# Designing a minibinder for a Haloferacaceae Nudix hydrolase domain-containing protein

Target sequence: MERQMGAPPGIDGEWTVDNDGVVRRRNRRDLDSETFDRLASRIRNGLDWGVAGLCERDGAVLLVRQDGKWVLPGGGVEAGESKTEALVREMREETGLDATVGSLLVVTEQTFTHGDDHATFHFAIYDTAVAGDLTDDPGLEDEAIADVSWFETLPADTLDRGLIRFLRGR

Starting binder: MISELLREVLASTIMPMHGFKLDKEEMRSLIRSTLKYDFGASEEEIEEVLEEVDKFDKEEIMRLAAEAQAEADE

Computed backbone of the complex, before any changes:
Amino acid sequence: MERQMGAPPGIDGEWTVDNDGVVRRRNRRDLDSETFDRLASRIRNGLDWGVAGLCERDGAVLLVRQDGKWVLPGGGVEAGESKTEALVREMREETGLDATVGSLLVVTEQTFTHGDDHATFHFAIYDTAVAGDLTDDPGLEDEAIADVSWFETLPADTLDRGLIRFLRGR
Amino acid sequence: MISELLREVLASTIMPMHGFKLDKEEMRSLIRSTLKYDFGASEEEIEEVLEEVDKFDKEEIMRLAAEAQAEADE
């Protein structure tokens, strides 16, 4: 199926755009028991939500180089913090910038299954504003953040490149 | 350069989860499961793809997967 202007790009699994304009994506993956048990344990022991920010400024998007690819800044929500608090913390840790979290743009549900069992990780992307400018030494933490930059044209190895382009074009 | 089957499975397998990382062995298992249950690949095809996967480190696999995802969205 060819991609239509204005439609969210096809990603493996189901997706919709609700009445508030929020993109909702759902993926299911069946796993062997050993791998399922490891991933489900992590989700059930507090790693069940992640957050990221779509930061646009002067026609560019803020991305971080992590784990071999470019991604939106963000990370897991820790015990005792809200999603907003987590995103502000992750933005500072990964980019050195101070974030103001706006509206919800995307919710993704990744469900893993084995037999009759399942576990779901949730991930939210927020419209986000940042204050300040990147420096040559942004004070990155122990995350494997190799680089931080603003991109008018997204690199080919950007996670969710099509989705980000869709969100920018609305 | 990677085979077309590996490219297709990576595009289908990559997860948009910034706060939920998989190690290489977990990614390998996810690739195997996707090939078997979603692609209906033969055991021979699965072994060939996994041999390709084994030639790359985790970051290389994730880079290839992001590129494959972006190409599939085009």
């Amino acid at each position: 199926m060819e991609r239509q202007m204005g439609a969210p790009p096809g990603i493996d699994g189901e997706w919709t755009v609700d009445n508030d304009g929020v993109v909702r994506r759902r993926n299911r993956r069946d796993l062997d028991s050993e791998t399922f048990d490891r991933l489900a344990s992590r989700i059930r022991n507090g790693l069940d939500w992640g957050v990221a920010g779509l930061c646009e400024r002067d026609g560019a998007v803020l991305l971080v180089r992590q784990d071999g690819k470019w991604v939106l800044p963000g990370g897991g929500v820790e015990a005792g913090e809200s999603k907003t608090e987590a995103l502000v913390r992750e933005m500072r840790e990964e980019t050195g910038l101070d974030a103001t979290v706006g509206s919800l743009l995307v919710v993704t549900e990744q469900t893993f299954t084995h037999g009759d069992d399942h576990a779901t990780f949730h991930f939210a992307i927020y419209d986000t504003a940042v204050a300040g400018d990147l420096t040559d030494d942004p004070g990155l933490e122990d995350e494997a953040i190799a680089d931080v930059s603003w991109f008018e044209t997204l690199p080919a190895d950007t996670l969710d490149r099509g989705l980000i382009r869709f969100l920018r074009g609305r | 350069m990677i085979s077309e089957l590996l490219r297709e499975v990576l595009a289908s397998t990559i997860m948009p989860m910034h706060g939920f990382k998989l190690d290489k062995e977990e990614m390998r298992s996810l690739i195997r499961s996707t090939l078997k249950y979603d692609f209906g690949a033969s055991e021979e095809e699965i072994e060939e793809v996994l041999e390709e996967v084994d030639k790359f480190d985790k970051e290389e696999i994730m880079r290839l997967a992001a590129e494959a995802q972006a190409e599939a969205d085009e």

All structures and effects on binding here are predictions from modelled interfaces, not measurements.

## F to Y at position 20, E to D at position 25

Binder F20 nestles among target L39, R42, I43, L47, F112 and F121, while binder E25 has no steady partner. Which way do these replacements push predicted binding? Nowhere much, so the starting design stays the template.

Y20 keeps target I43, F112 and F121, loses L39 and L47, and hydrogen-bonds to R42 through its backbone. D25 remains unengaged. The patch seems to accept either ring.

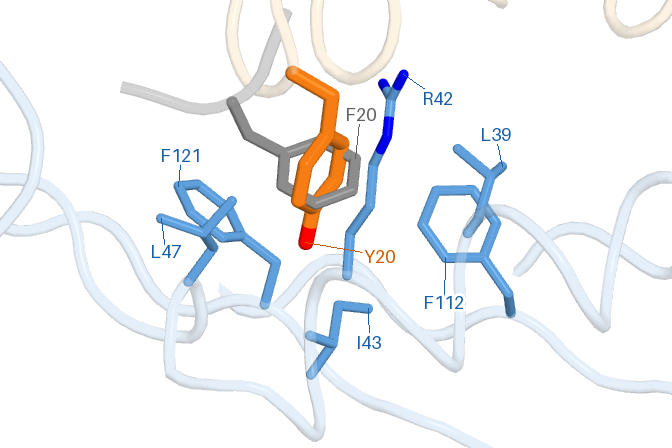
F to Y at position 20 among target L39, I43, F112 and F121, with the old side chain gray, the new one orange and target residues blue. Dashes in these pictures mark polar contacts in a single prediction; the discussion ignores those that don't recur across predictions.

## E to K at position 59, E to A at position 67

Binder E59 lies against target D67 and G68, and binder E67 against target D157, each near a like charge. What does removing both acids do to predicted affinity? It reduces it.

K59 and A67 touch the same partners, with no new salt bridge. Relieving repulsion sounds helpful, and the contacts don't explain the loss.

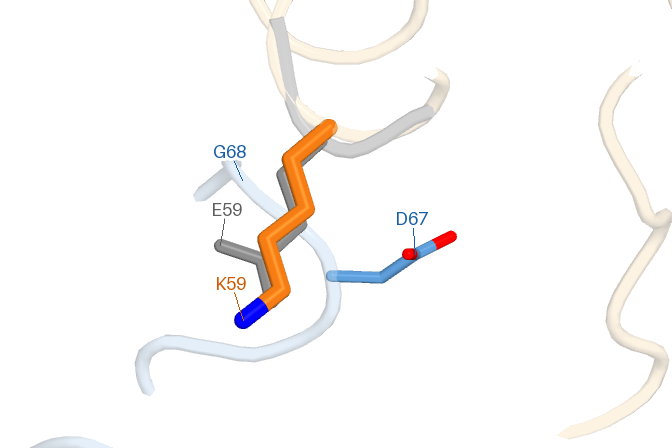
E to K at position 59, beside target D67 and G68.

## E to K at position 26, A to G at position 66

Binder E26 forms salt bridges with target R38 and R42, and binder A66 rests on target K69 and D157. Would this pair help or hurt the modelled interaction? Hurt, badly.

The mutant has no reliable placement on the target. Lysine would face two arginines, and glycine may loosen the fourth helix, so either could be responsible.

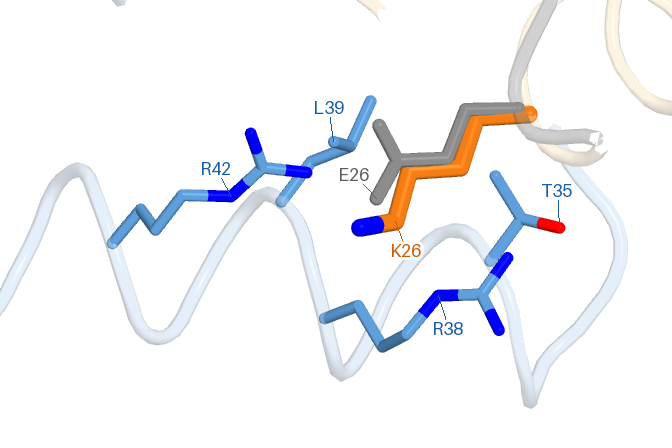
E to K at position 26, overlaid on the earlier pose near target R38 and R42.

## M to L at position 15, E to P at position 74

Binder M15 leans on target Q110 and F112, and binder E74 pairs with target R161 and R165. Does this mutant sacrifice predicted strength? Yes, a great deal.

Neither new residue holds a contact. Binder L30 reaches target F112, but binder K58 and M62 let go of target D67. Branched leucine may lack methionine's reach, and proline cannot replace the salt bridges.

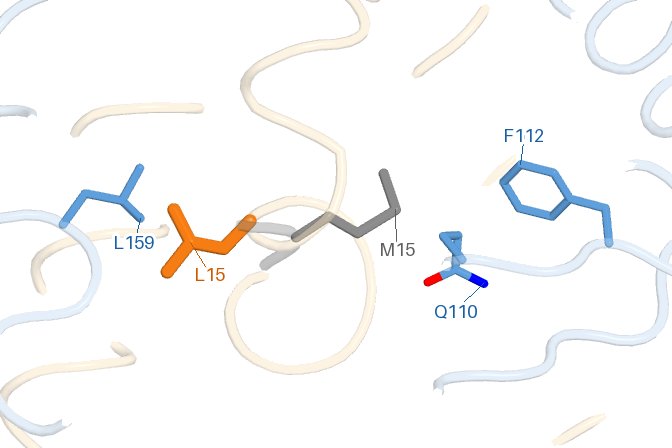
M to L at position 15, with target Q110, F112 and L159.

## S to N at position 12, E to K at position 26, E to Q at position 74

Binder S12 hydrogen-bonds to target R29, while binder E26 and E74 pair with target arginines. Do these replacements make a better binder in the model? No, a far worse one.

No dependable pose emerges. Both mutants carrying K26 fare this way, which casts suspicion on the charge reversal without isolating it.

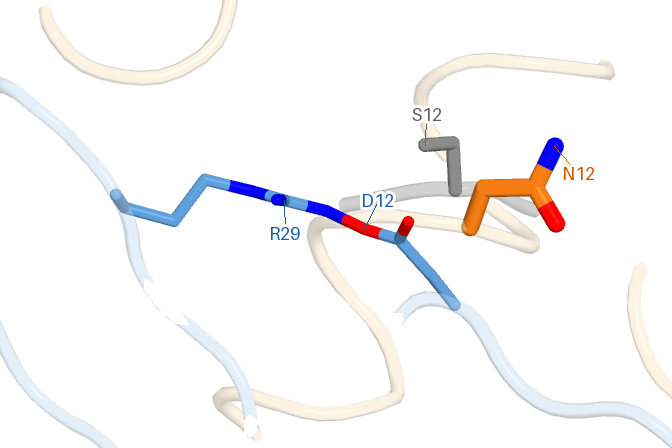
S to N at position 12, overlaid on the earlier pose near target D12 and R29.

## M to L at position 17, E to D at position 59

Binder M17 touches target Q110 and F121, and binder E59 touches target D67 and G68. In which direction does computed binding move? It stays about level, and the template is unchanged.

L17 keeps only F121, D59 still faces a like charge, and binder M62 leaves target D67. These conservative replacements apparently preserve enough of the fit.

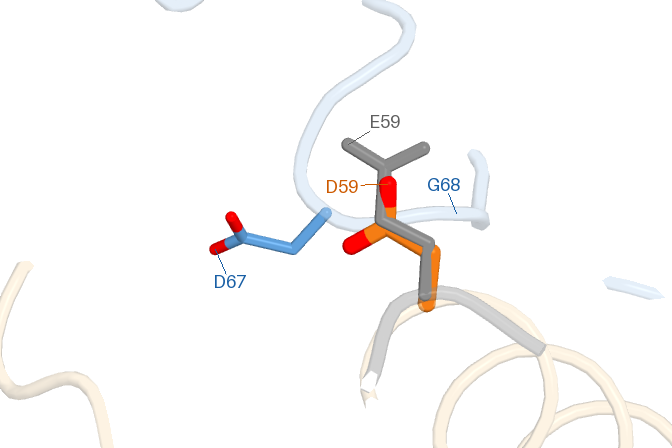
E to D at position 59, beside target D67 and G68.

## P to Q at position 16, S to Y at position 29, M to H at position 62

Binder P16 grazes target R25, F123, L159 and D160. Binder S29 touches target T35, and binder M62 covers target D67 and K69. What happens to expected affinity? It falls sharply.

Q16 finds no steady partner, Y29 still meets T35, and H62 adds a hydrogen bond to K69. The contacts offer no clear cause.

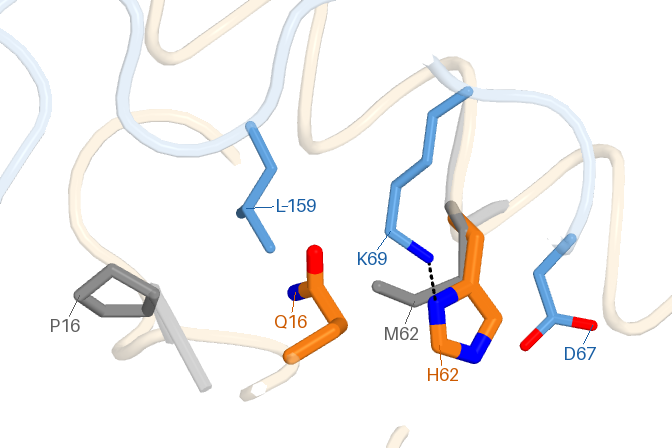
P to Q at position 16 and M to H at position 62, with the old binder overlaid on the new pose near target D67, K69 and L159.

## T to Y at position 13, P to K at position 16

Binder T13 brushes target R29, and binder P16 only skims the surface around target L159. Would these larger side chains help or hurt predicted binding? Hurt, considerably.

Y13 makes a backbone hydrogen bond to target D12, and K16 settles against target L159, which binder I14 loses. As with glutamine, a polar side chain at 16 may suit these partly hydrophobic surroundings poorly.

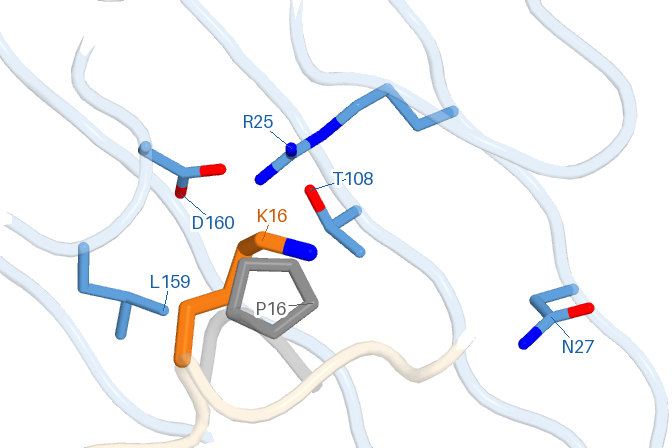
P to K at position 16, near target R25, L159 and D160.

## S to K at position 12, I to M at position 14, S to H at position 33

Binder S12 bonds to target R29, binder I14 touches target L159, and binder S33 skims target D30, L31 and D32. Is modelled strength sacrificed? No, it is roughly preserved, though the mutant isn't adopted.

K12 keeps the backbone bond to R29 and touches target D12, while M14 adds target K69. H33 lies along target residues 30 to 32, and both it and binder S29 hydrogen-bond to D32. These gains may merely offset serine 12's lost side-chain bond.

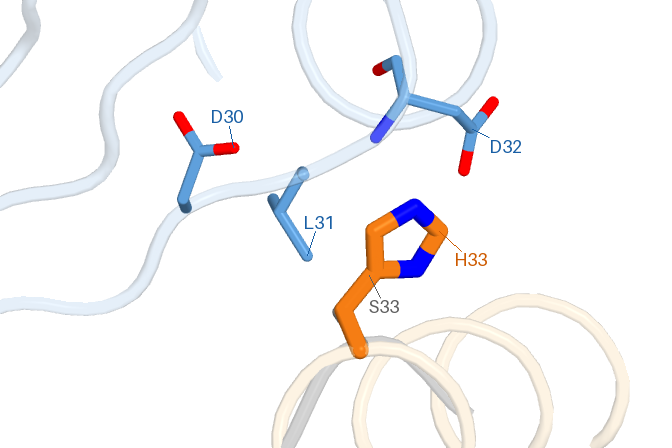
S to H at position 33, alongside target D30, L31 and D32.

## I to A at position 14, S to M at position 29, D to Q at position 73

Binder I14 rests on target L159, binder S29 on target T35, and binder D73 on target P9 and G162. Is this mutant predicted to be a better binder? Yes, and it becomes the template with all three replacements.

A14 scarcely reaches L159, but M29 spreads across target E34, T35 and R38, and Q73 hydrogen-bonds to the backbones of target G10 and G162. Binder T34 gains a bond to target R29, while binder K58 loses its salt bridge to target D67. Methionine's length and glutamine's hydrogen-donating amide plausibly outweigh the losses.

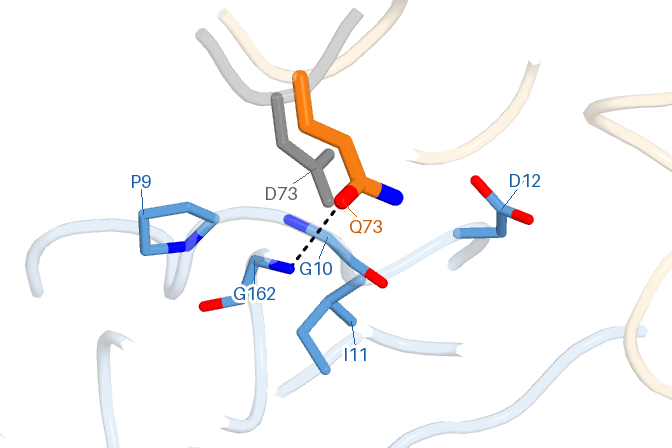
D to Q at position 73, near target P9, G10 and G162.

## A to N at position 11, S to R at position 33, A to H at position 66

Binder A11 has no regular partner, binder S33 now bonds to target D32's backbone, and binder A66 sits against target K69 and D157. Where does predicted binding go? Steeply downward.

The binder's position becomes uncertain. Since glycine at 66 also accompanied a large loss, alanine may offer a useful mix of small size and helix stability.

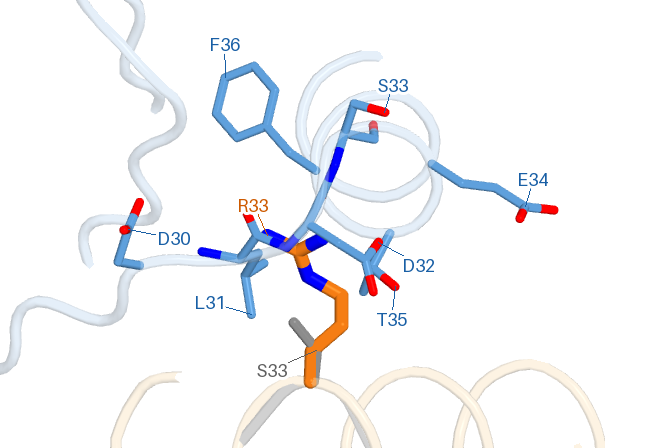
S to R at position 33, overlaid on the earlier pose beside target residues D30 to F36.

## R to Y at position 63, Q to E at position 69

Binder R63 lies on target D157, and binder Q69 hydrogen-bonds to target D160. What do these replacements do to computed affinity? They leave it about the same, and the template stands.

Y63 stays on D157. E69 keeps a bond to D160's backbone and touches target L159, and binder Q73 bonds to target R161's backbone. Such additions may balance the new repulsion between E69 and D160.

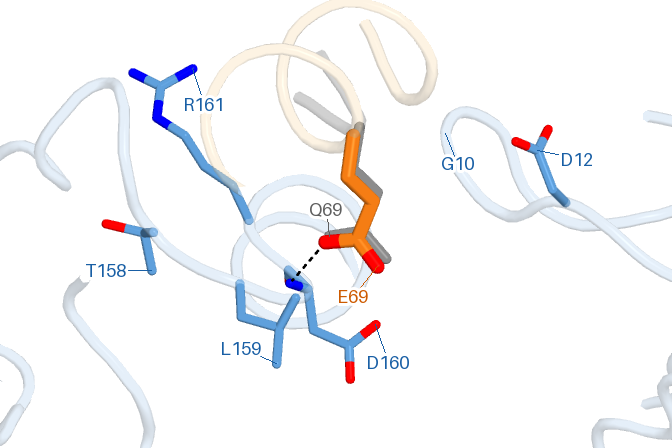
Q to E at position 69, near target L159, D160 and R161.

## K to Y at position 21, K to Y at position 58

Binder K21, in a loop, grazes target R42, and binder K58 touches target D67. Would two tyrosines help or hurt the predicted interaction? Hurt, severely.

The model cannot place this mutant with any certainty, and the lysines' modest contacts don't explain why.

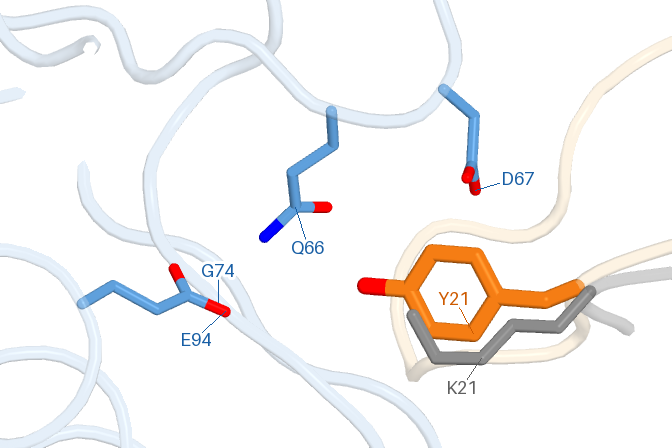
K to Y at position 21, overlaid on the earlier pose with target Q66, D67, G74 and E94.

## E to P at position 25, R to E at position 63

Binder E25 only brushes target R38, and binder R63 leans on target D157. Does this pair cost predicted strength? No, it holds about steady, and the template is retained.

P25 has no lasting contact, and E63 stays against D157 despite the like charge. Binder M15 gains target L159 and binder S33 gains target T35, while binder Q69 loses a bond to target D160. Charge at 63 seems to matter little.

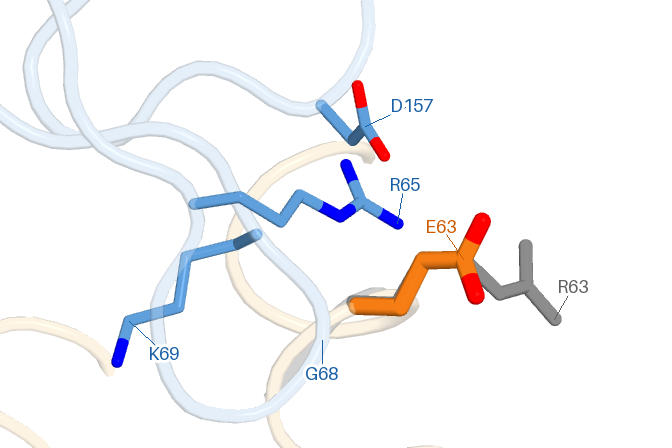
R to E at position 63, near target K69 and D157.

## P to I at position 16, G to F at position 19

Binder P16 now lightly touches target R29, Q110 and F112, and binder G19 hardly reaches target L47 and F121. Do these replacements make a better binder, as modelled? Yes, and both enter the template.

I16 fits against the three residues proline only grazed, and F19 fills the space by target L47, W49, G50, F121 and F123. Binder M15 and A66 also gain target L159. Burying more hydrophobic surface likely helps, as may removing two helix-disrupting residues, but the individual shares are unknown.

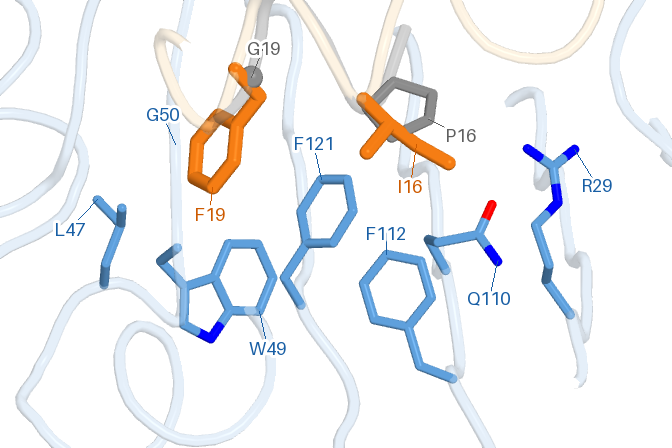
P to I at position 16 and G to F at position 19, among target R29, L47, W49, Q110, F112 and F121.

## E to K at position 59, R to M at position 63

Binder E59 still adjoins target D67 and G68, and binder R63 adjoins target D157. Which way is binding expected to shift? Neither way appreciably, so the template stays.

Both new residues keep those neighbours, and binder Q73 touches target G10. Tolerance of K59 here hints that A67 caused the earlier drop, although the templates differ.

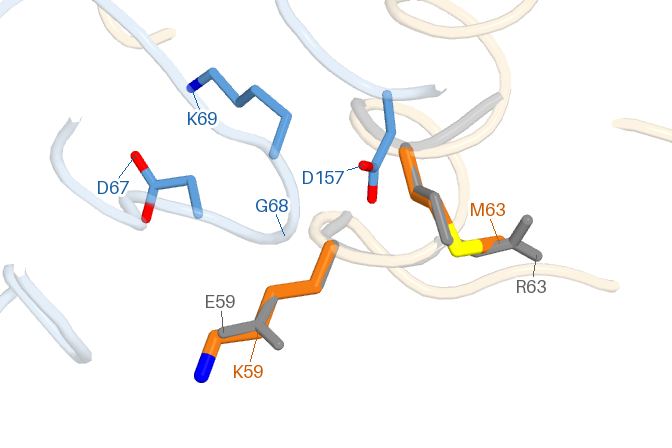
E to K at position 59 and R to M at position 63, beside target D67, G68 and D157.

## F to L at position 20, S to P at position 33, A to R at position 66

Binder F20 occupies its hydrophobic patch, binder S33 bonds to target D32, and binder A66 meets target K69, D157 and L159. What becomes of predicted affinity? It drops a long way.

L20 packs only against target F112 and F121, though its backbone bond to R42 survives. P33 trades its hydrogen bond for contact with target L31, and R66 keeps alanine's partners while binder R63 loses D157. An underfilled patch, a kinked second helix and crowding at 66 could each contribute.

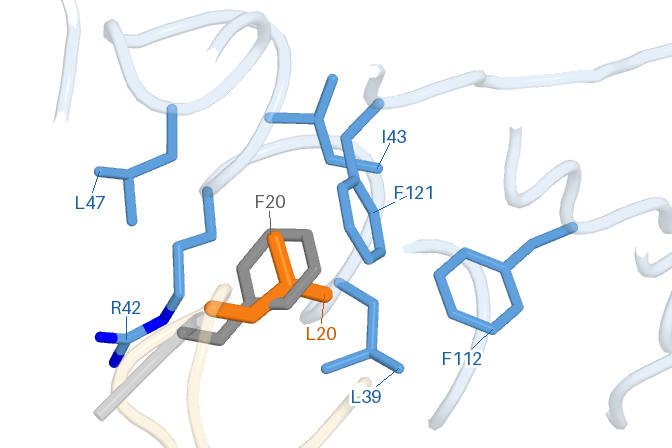
F to L at position 20, among target L39, R42, I43, L47, F112 and F121.

## The final design and what the target favors

The best design is predicted to bind better than the start, with a confidently modelled interface. It carries A14, I16, F19, M29 and Q73.

Final binder: MISELLREVLASTAMIMHFFKLDKEEMRMLIRSTLKYDFGASEEEIEEVLEEVDKFDKEEIMRLAAEAQAEAQE

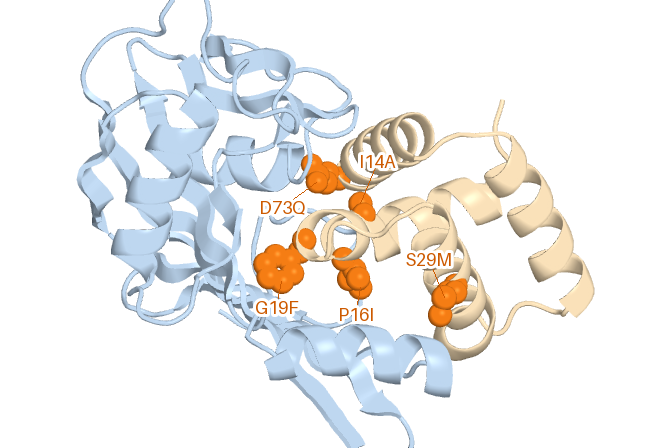
The final complex, with the target pale blue, the binder pale orange and side chains that differ from the start as orange spheres.

Because the replacements came in groups, lessons about single positions are inferences. The predictions favor a hydrophobic first helix: methionine at 15, isoleucine at 16 against target Q110 and F112, phenylalanine at 19 by target W49 and F123, and an aromatic ring at 20 by target I43 and F121.

Around this core, they favor keeping binder acids against target arginines: E26 with R38 and R42, D38 with R29, and E74 with R161. Methionine at binder position 29 suits target E34, T35 and R38, and glutamine at 73 suits the backbone at target G162. Binder position 63 tolerates varied side chains, as does 25.

The predictions argue for avoiding lysine at 26, polar residues at 16, loss of the acid at 74 or the ring at 20, and departures from alanine at 66.